Biochemist: The target is the cAMP-binding domain of a Deinococcus CRP or cAMP-dependent protein kinase regulatory subunit.

Target sequence: MSRLDDLKRSPLFQNVSEDAVLEALKVVAEQHFTPGELLVEQDREGEVLHLLTTGAVRVSRVSLGSRERVLGDLYAPGVLGETAVLARQERSATVRALTPVRTLALHRDHFELILRRHPRVLWNLAEMLARRVTFLNDELIAFGLNTEAALAHVFAGLYAQRVAAGVPDPEVLPLTTHDIMGRASSSRETVARVLRKMEAAGAVRVSTQTVTLLDLEELESIALQAAEVD

Starting minibinder: MSDDDDDDDREERRERRIEYLREIVEQLEDLLDLFDRMPDDVDKEEKDRLKRVAAIRKDWVEQRIPDLEDGDDDDDDDDEEFRRYYNRYR

Computed backbone of the complex, before any changes:
Amino acid sequence: MSRLDDLKRSPLFQNVSEDAVLEALKVVAEQHFTPGELLVEQDREGEVLHLLTTGAVRVSRVSLGSRERVLGDLYAPGVLGETAVLARQERSATVRALTPVRTLALHRDHFELILRRHPRVLWNLAEMLARRVTFLNDELIAFGLNTEAALAHVFAGLYAQRVAAGVPDPEVLPLTTHDIMGRASSSRETVARVLRKMEAAGAVRVSTQTVTLLDLEELESIALQAAEVD
Amino acid sequence: MSDDDDDDDREERRERRIEYLREIVEQLEDLLDLFDRMPDDVDKEEKDRLKRVAAIRKDWVEQRIPDLEDGDDDDDDDDEEFRRYYNRYR
């Protein structure tokens, strides 16, 4: 797949003029990451955004209590590190490769020029950020009500992402208990209790390396029940 | 034992709410900064409308953070505010 084709698949370059794509093509640099390798580090300054073209990454954040929270996984195509273009100079989250990853790296100065010349790219970025706010709001409600609803929302969301990305066995989620603790910002004891309840309900099967979704309707029902509590 | 776990779960839930509210504020700040960088020859009326909506939402969310940090509020009141927020922006 050429860099031109990769640019055309990026959410940022949907429905844009060919000139916008060609301008980006002149200034992007291809980068490669192996599983476990760091793309973006929280609290470090960055001037580069990454157009994720191949693979999957995990986005996480460490709070003051040193508890890591997994914010989510992102499968190609996607955009990472857009903070470099926005007024904040420090990275808000850590991004680490889950698979072999390829990106097209774009420096802030070049991206800002593209945004000024090609308003559709700017609107695509705004739309992407608005969708993230909607996603965070849905998570806020799920996590704010109880941990069971929160984890049901997380598992269903990850499944949907894996289906959309076309991965094999999308119902087999690559989450350890440690990953789940980080995603939920919850103790091992709380996570264990919730997982046992979900297994008893027939919604999931838990192993050391994975959570397998067995009943998506039951999982969705758990998520919706939290929204109905007065 | 069980009472200790309930208190820890309640505190963890409150902390998660605060973290999500802060993340929402950060994303709205990023969106507002992006609109400030747009050239004036982009659809100015639509841009100004979206900026105002984002700013109002940001202010509303920011006002909720001190209430949660104080820890004096009833959990029932906090849950009801989250439901109202969700329904307003759904």

Structural biologist: Every structure and binding outcome here is computed rather than measured.

Biochemist: Would E12Q+L34Y+E46D hurt how this binder sticks to the target?

Structural biologist: Yes, it's predicted to hurt. Binder positions 12 and 34 are in helix 1, and 46 is in helix 2. Neither design has a reliable placement on the target, so contacts can't explain the drop. We keep the starting sequence.

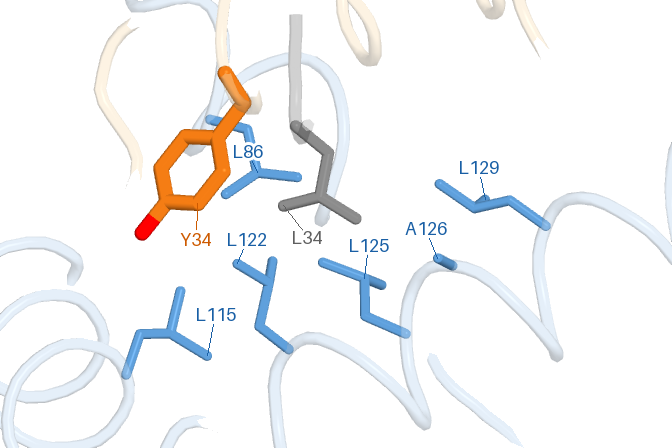
L34Y near target Leu86, Leu125 and Leu129, with the old side chain gray, the new one orange and target residues blue. Each close-up shows one of several predicted models, with close polar atoms joined by dashes; the text counts only contacts that most of the models share.

Biochemist: Is the R16P+D30V+R83M variant going to bind the target worse?

Structural biologist: No, about equally in the prediction. Proline tends to disrupt helices, and here it enters helix 1, but the binding arrangement is uncertain with or without these swaps. The start remains the running best.

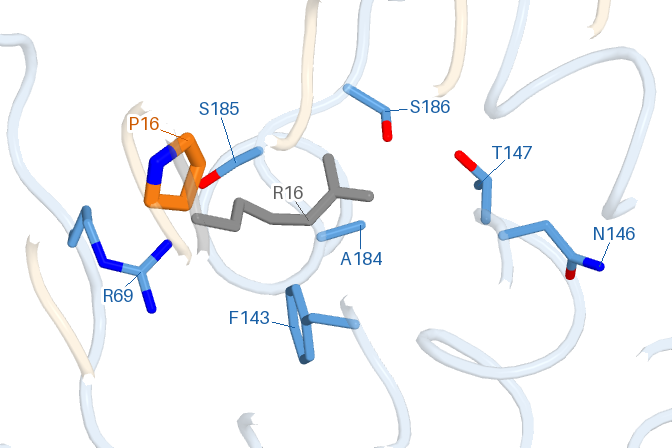
R16P near target Arg69, Phe143 and Ser185.

Biochemist: So if I introduce I24Y+F35L+M38I, does binding go down?

Structural biologist: No, predicted binding goes up sharply, and a credible complex appears. Binder Tyr24, in helix 1, lies against target Val133, Leu136, Asn137 and Leu140, hydrogen-bonding to Asn137. Binder Leu35 grazes target Trp123 and Ala126, while Ile38, in the following loop, meets target Leu122 and Trp123. Nonpolar side chains plausibly suit this greasy surface, though no single swap can take the credit. All three carry forward.

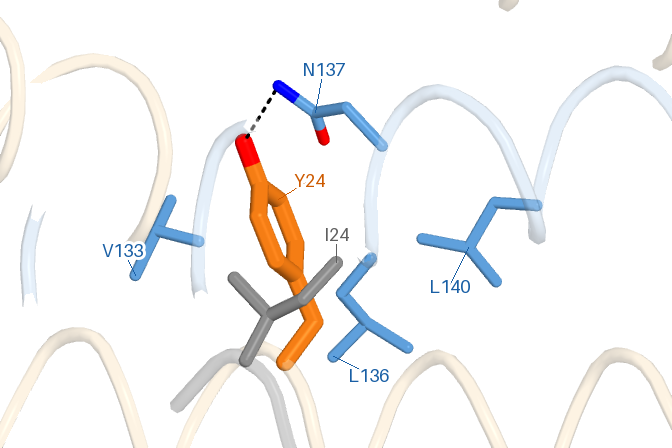
I24Y with target Val133, Leu136, Asn137 and Leu140.

Biochemist: Would Q27I+R37N+V42L hurt binding?

Structural biologist: Yes, it's expected to. Binder position 27 adds target Arg132 to its Leu136 contact, and loop position 42 keeps target Pro119 and Trp123. But binder Arg37 gives up a salt bridge to target Glu112 and a hydrogen bond to the Val85 backbone. The short, neutral asparagine only brushes target Leu122, which may explain the loss. The running best stays.

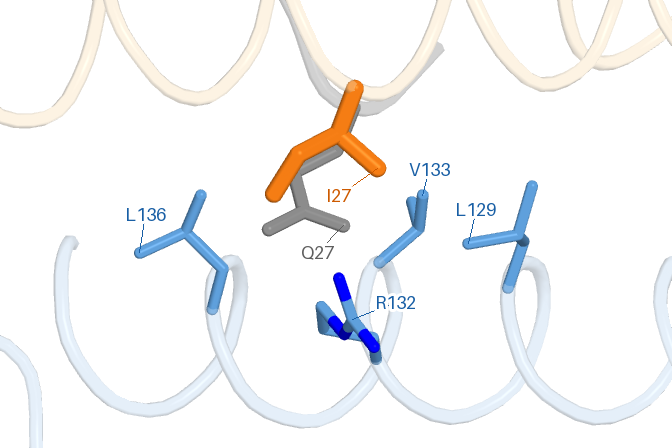
Q27I with target Arg132 and Leu136.

Biochemist: Is Y24I+D76A+R90L going to bind worse?

Structural biologist: No, better in the model, so it becomes the running best. Restored binder Ile24 keeps target Leu136 and Asn137 but loses the hydrogen bond, so the tyrosine isn't essential. Binder Ala76 in helix 3 and Leu90 at the tail make no lasting contact, although Arg90 skimmed target Asp138. Elsewhere, binder Arg17 gains target Leu140 and Gly144. The swapped residues' own contacts don't explain the improvement.

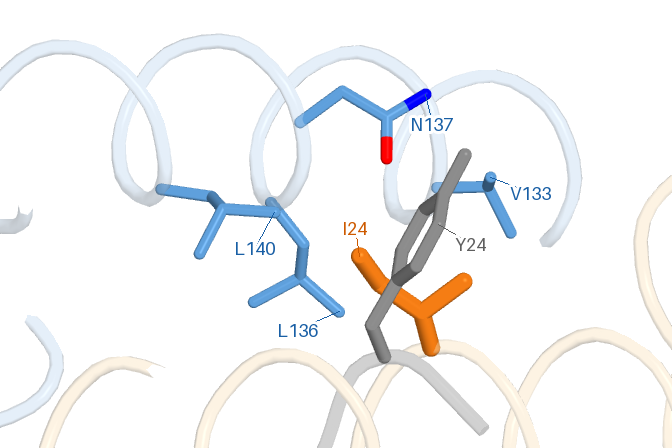
Y24I with target Leu136 and Asn137.

Biochemist: If I introduce Y20L, does binding go down?

Structural biologist: No, it's predicted to go up. Binder Tyr20, in helix 1, hydrogen-bonds to target Arg69 and Glu139 and contacts Leu136, Glu139, Leu140 and Phe143. Leucine keeps only Glu139 and Leu140, while binder Asp9 gains target Ser186 and the Ser187 backbone. Perhaps the smaller side chain lets the helix settle more comfortably. As the only swap, it earns the credit, and we keep it.

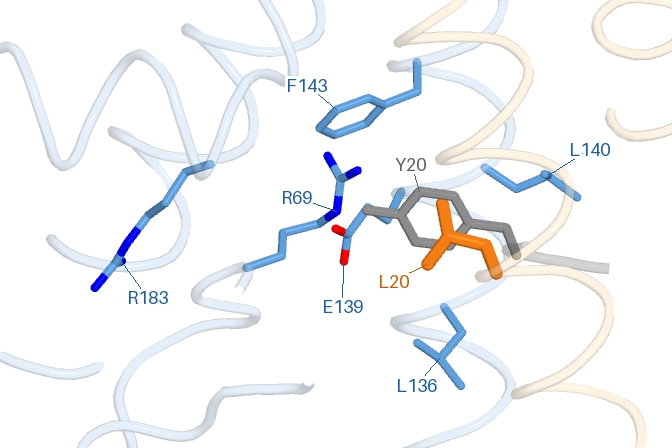
Y20L with target Arg69, Glu139, Leu140 and Phe143.

Biochemist: Would L20Y+I38Y+E46A+D79E hurt?

Structural biologist: Yes, it's predicted to hurt badly, and the binder shifts on the target. Binder Tyr20 recovers its hydrogen bonds, but Tyr38 loses target Trp123 and Ala46 hardly reaches it. Binder position 79, in helix 3, trades target Leu140 for a hydrogen bond to Asn137. Reversing the last gain while uncovering the tryptophan probably accounts for much of the damage. We discard this variant.

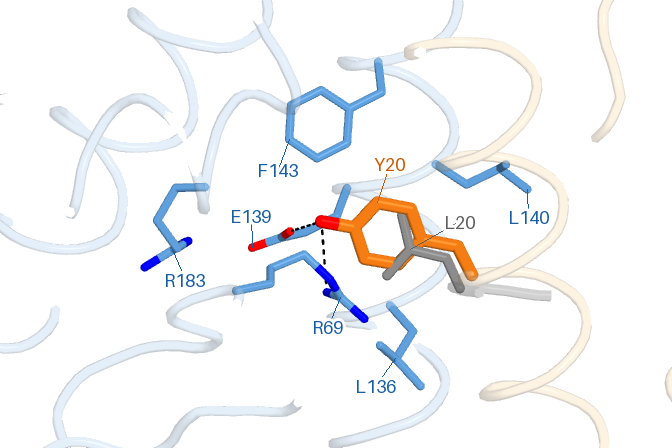
L20Y with target Arg69, Leu136, Glu139 and Phe143.

Biochemist: Is the E19D variant going to bind worse?

Structural biologist: No, about equally, by prediction. The shorter acid in binder helix 1 loses some packing with target Arg69 but keeps that salt bridge and the hydrogen bond to Ser63. Either length seems to serve, and Glu19 stays.

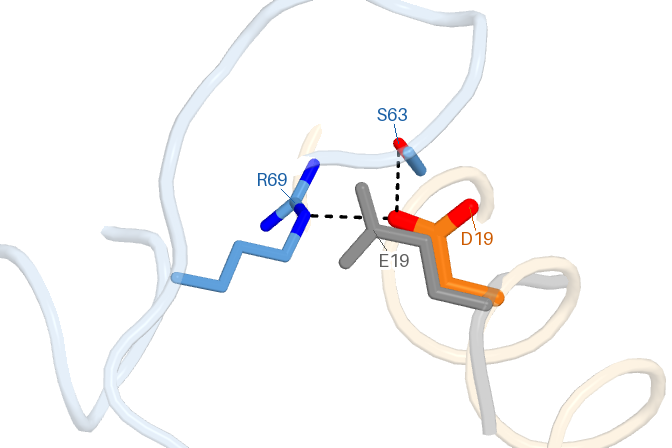
E19D with target Ser63 and Arg69.

Biochemist: So if I introduce D30L+R57N+V61A+Y86M, does binding go down?

Structural biologist: No, computed binding goes up. Binder Asp30 touches target Leu86 and forms a salt bridge with Arg88. Leucine gives up the bridge and nestles among target Thr83, Leu86 and Leu129, a reasonable match for its hydrocarbon side chain. In binder helix 2, Asn57 preserves the hydrogen bond to target Asn137, and position 61 stays clear of the interface. Binder Met86 brushes Asn137, and Asn87 and Leu90 now reach target Thr134. The credit can't be divided, and all four swaps carry forward.

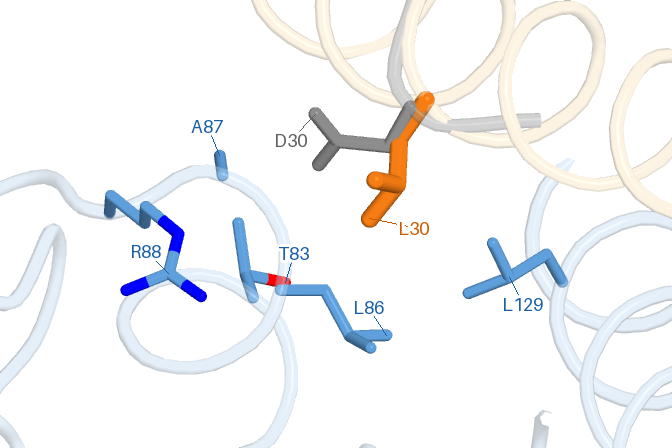
D30L with target Thr83, Leu86, Arg88 and Leu129.

Biochemist: Would L21F+L28I+L30Y+N57T hurt how it sticks?

Structural biologist: Yes, the model says it would. Binder positions 21 and 28 still meet target Leu140 and Val133, respectively. But binder Tyr30 contacts target Thr83 and Ala87, leaving both leucines, and Thr57 loses the hydrogen bond to target Asn137. A poorly fitting ring or the missing bond could be responsible. The running best stands.

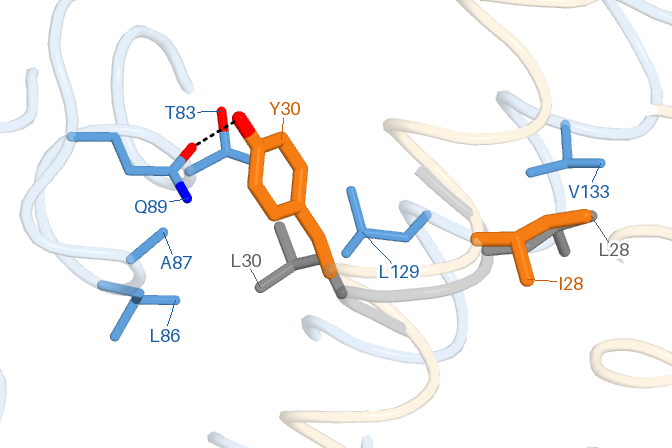
L30Y and L28I with target Thr83, Leu86, Ala87, Leu129 and Val133.

Biochemist: Is Q27K+V42M+K58L going to bind worse?

Structural biologist: No, it's expected to bind about equally. Binder position 27 exchanges its hydrogen bond to target Arg132 for one to Thr83. Binder Met42 reaches target Pro119 and Arg120, where valine only grazed the proline, and position 58 stays out of contact. These trades may cancel, and none is kept.

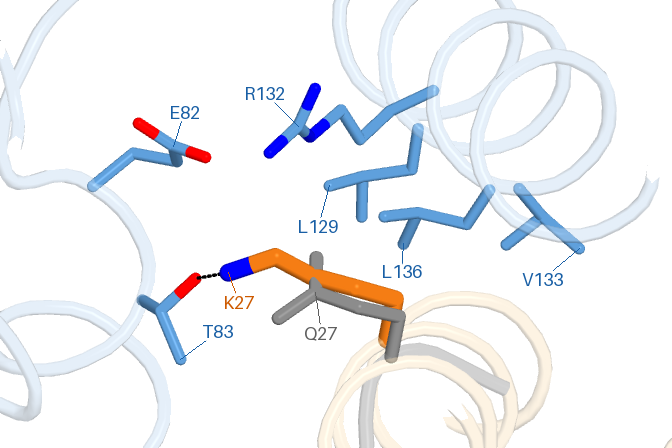
Q27K with target Thr83 and Arg132.

Biochemist: If I introduce E19D+A55E+Q63R, does binding go down?

Structural biologist: No, it holds steady in the prediction. Binder Asp19 retains the salt bridge to target Arg69 and rests against it. Positions 55 and 63 in binder helix 2 have no persistent target contact before or after, which probably explains why they tolerate charges. The running best is unchanged.

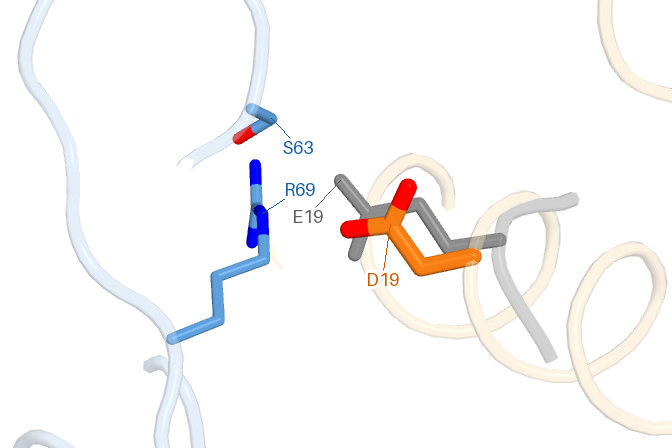
E19D beside target Arg69 and Ser63.

Biochemist: Would E19D alone hurt the current running best?

Structural biologist: No, likely no real effect on predicted binding. Both acids pair with target Arg69, again suggesting that side-chain length matters little here. We keep Glu19.

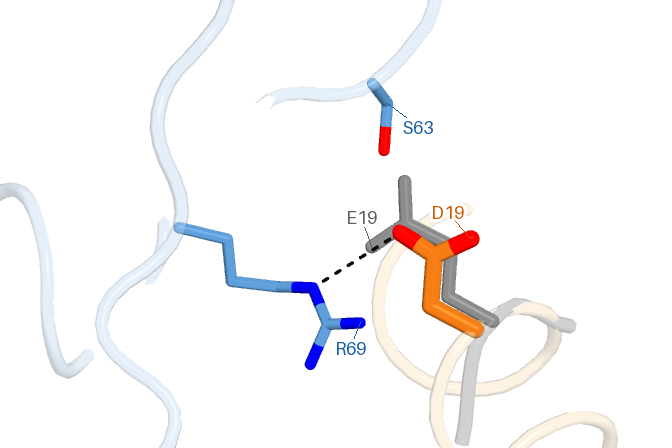
E19D shown with target Ser63 and Arg69.

Biochemist: Is the E12R+E23L+L90E variant going to bind worse?

Structural biologist: No, the model has it about equal. Binder Arg12 rests on target Ser185, which glutamate only skimmed, and position 23 contacts target Leu136 either way. Binder Glu90 lets go of target Val133 and Thr134, and Asn87 loses hydrogen bonds to Thr134 and Asn137. Those tail contacts may be dispensable, or offset by gains such as binder Leu50 meeting target Ala130. Nothing carries forward.

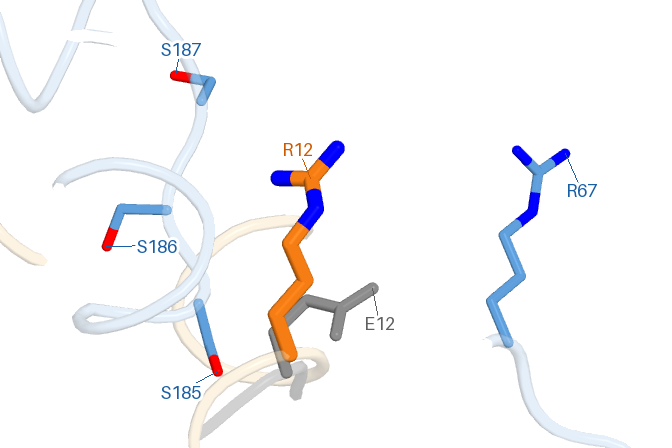
E12R with target Arg67 and Ser185.

Biochemist: So if I introduce R16Q+L30Q+E46M, does binding go down?

Structural biologist: No, it's predicted to hold steady. Binder Gln16 loses the salt bridge to target Glu139, but replaces an unfavorable positive charge beside Arg69 with hydrogen bonds to Arg69 and Ser185. Binder Gln30 keeps only target Thr83, and Met46 covers target Trp123 as glutamate does. So leucine at 30 isn't indispensable, at least in this combination. The running best stays.

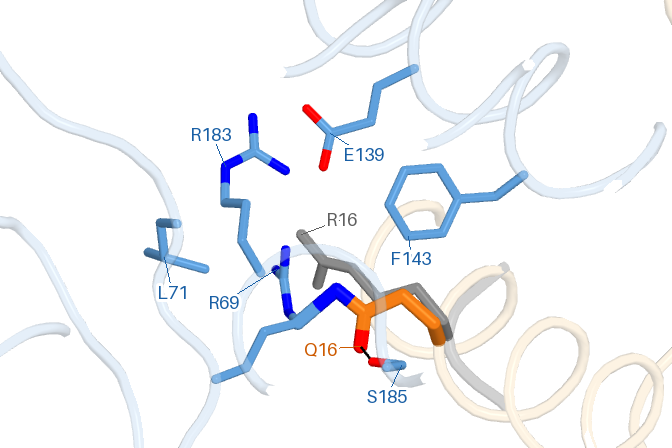
R16Q with target Arg69, Glu139, Phe143 and Ser185.

Biochemist: Would L20R+L34A+K47E+N57Q hurt?

Structural biologist: Yes, it's expected to hurt. Binder Arg20 gains a salt bridge to target Glu139 but sits near the like charges of Arg69 and Arg183. Binder Leu34 lies snugly against target Leu86, Leu125 and Leu129, whereas alanine makes only glancing contacts. Binder Glu47 largely loses lysine's contact with target Trp123, and Gln57 retains the Asn137 hydrogen bond. Repulsion and lost nonpolar packing are both plausible causes. We drop these swaps.

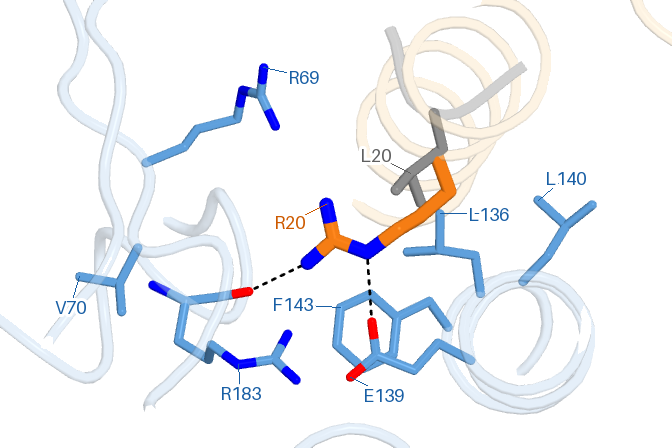
L20R with target Arg69, Glu139 and Arg183.

Biochemist: Is E19N+L28W+L31F+N57Q going to bind worse?

Structural biologist: Yes, worse by prediction. Neutral binder Asn19 loses the salt bridge to target Arg69. Binder Trp28 adds target Ala130 to its Val133 contact, Phe31 meets the same Ala126, Leu129 and Ala130 as leucine, and Gln57 still bonds to target Asn137. Meanwhile, binder Asn87 loses target Thr134. The missing charge or crowding by the larger rings may be to blame, and the running best holds.

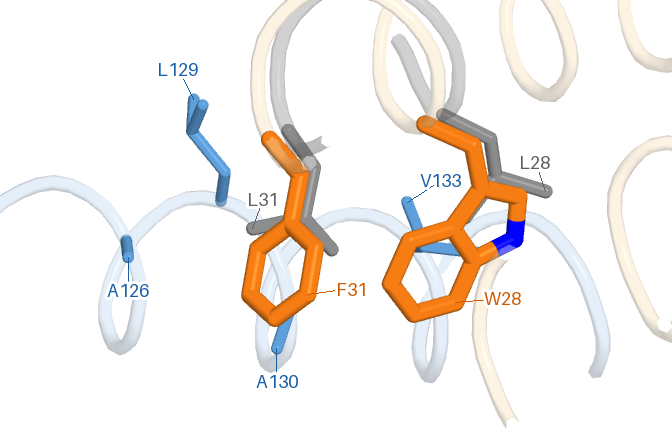
L31F and L28W with target Ala126, Leu129, Ala130 and Val133.

Biochemist: Which design is best overall?

Structural biologist: The one carrying Y20L+D30L+F35L+M38I+R57N+V61A+D76A+Y86M+R90L, with position 24 back at isoleucine. It's predicted to bind far better than the start, with a confidently modelled interface.

Final sequence: MSDDDDDDDREERRERRIELLREIVEQLELLLDLLDRIPDDVDKEEKDRLKRVAAINKDWAEQRIPDLEDGDDDDADDDEEFRRYMNRYL

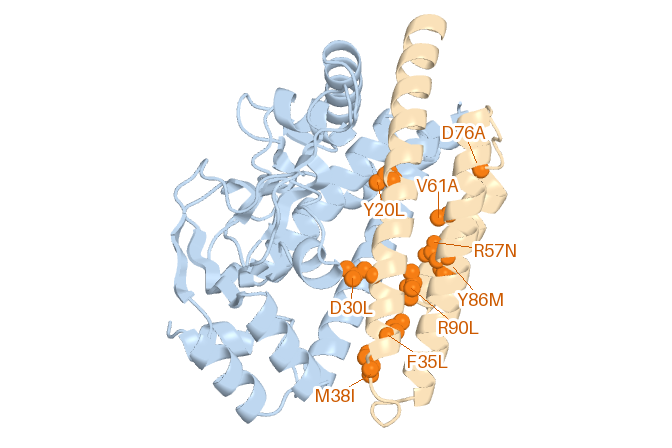
The whole final complex, with the target pale blue, the binder pale orange and side chains that differ from the start as orange spheres.

Biochemist: What does this target want from a binder?

Structural biologist: The predictions favor a helix laying medium-sized aliphatic side chains along the target's nonpolar helical face, from Leu122 to Leu140. Binder Leu20, Leu21 and Ile24 gather around target Leu140, Leu28 meets Val133, and Leu30, Leu31 and Leu34 surround Leu129. Target Trp123 is covered by binder Leu35 and Ile38, along with the long side chains at 46 and 47.

Around that core, they favor matched polar partners: an acid of either length at binder 19 for target Arg69, arginine at 37 for Glu112, and a hydrogen-bonding residue such as asparagine at 57 for Asn137. Binder Asp9 also pairs with target Arg193, though it is never varied. Binder positions 12, 16, 23, 55, 58, 63 and 90 appear tolerant.

They argue against tyrosine or arginine at binder 20, bulky rings at 28, 30, 31 and 38, shrinking 34 or 46 to alanine, and neutralizing 19 or 37. Most of those warnings come from combined swaps. The cleanest lesson is at position 20, where leucine is predicted to outperform tyrosine despite giving up hydrogen bonds.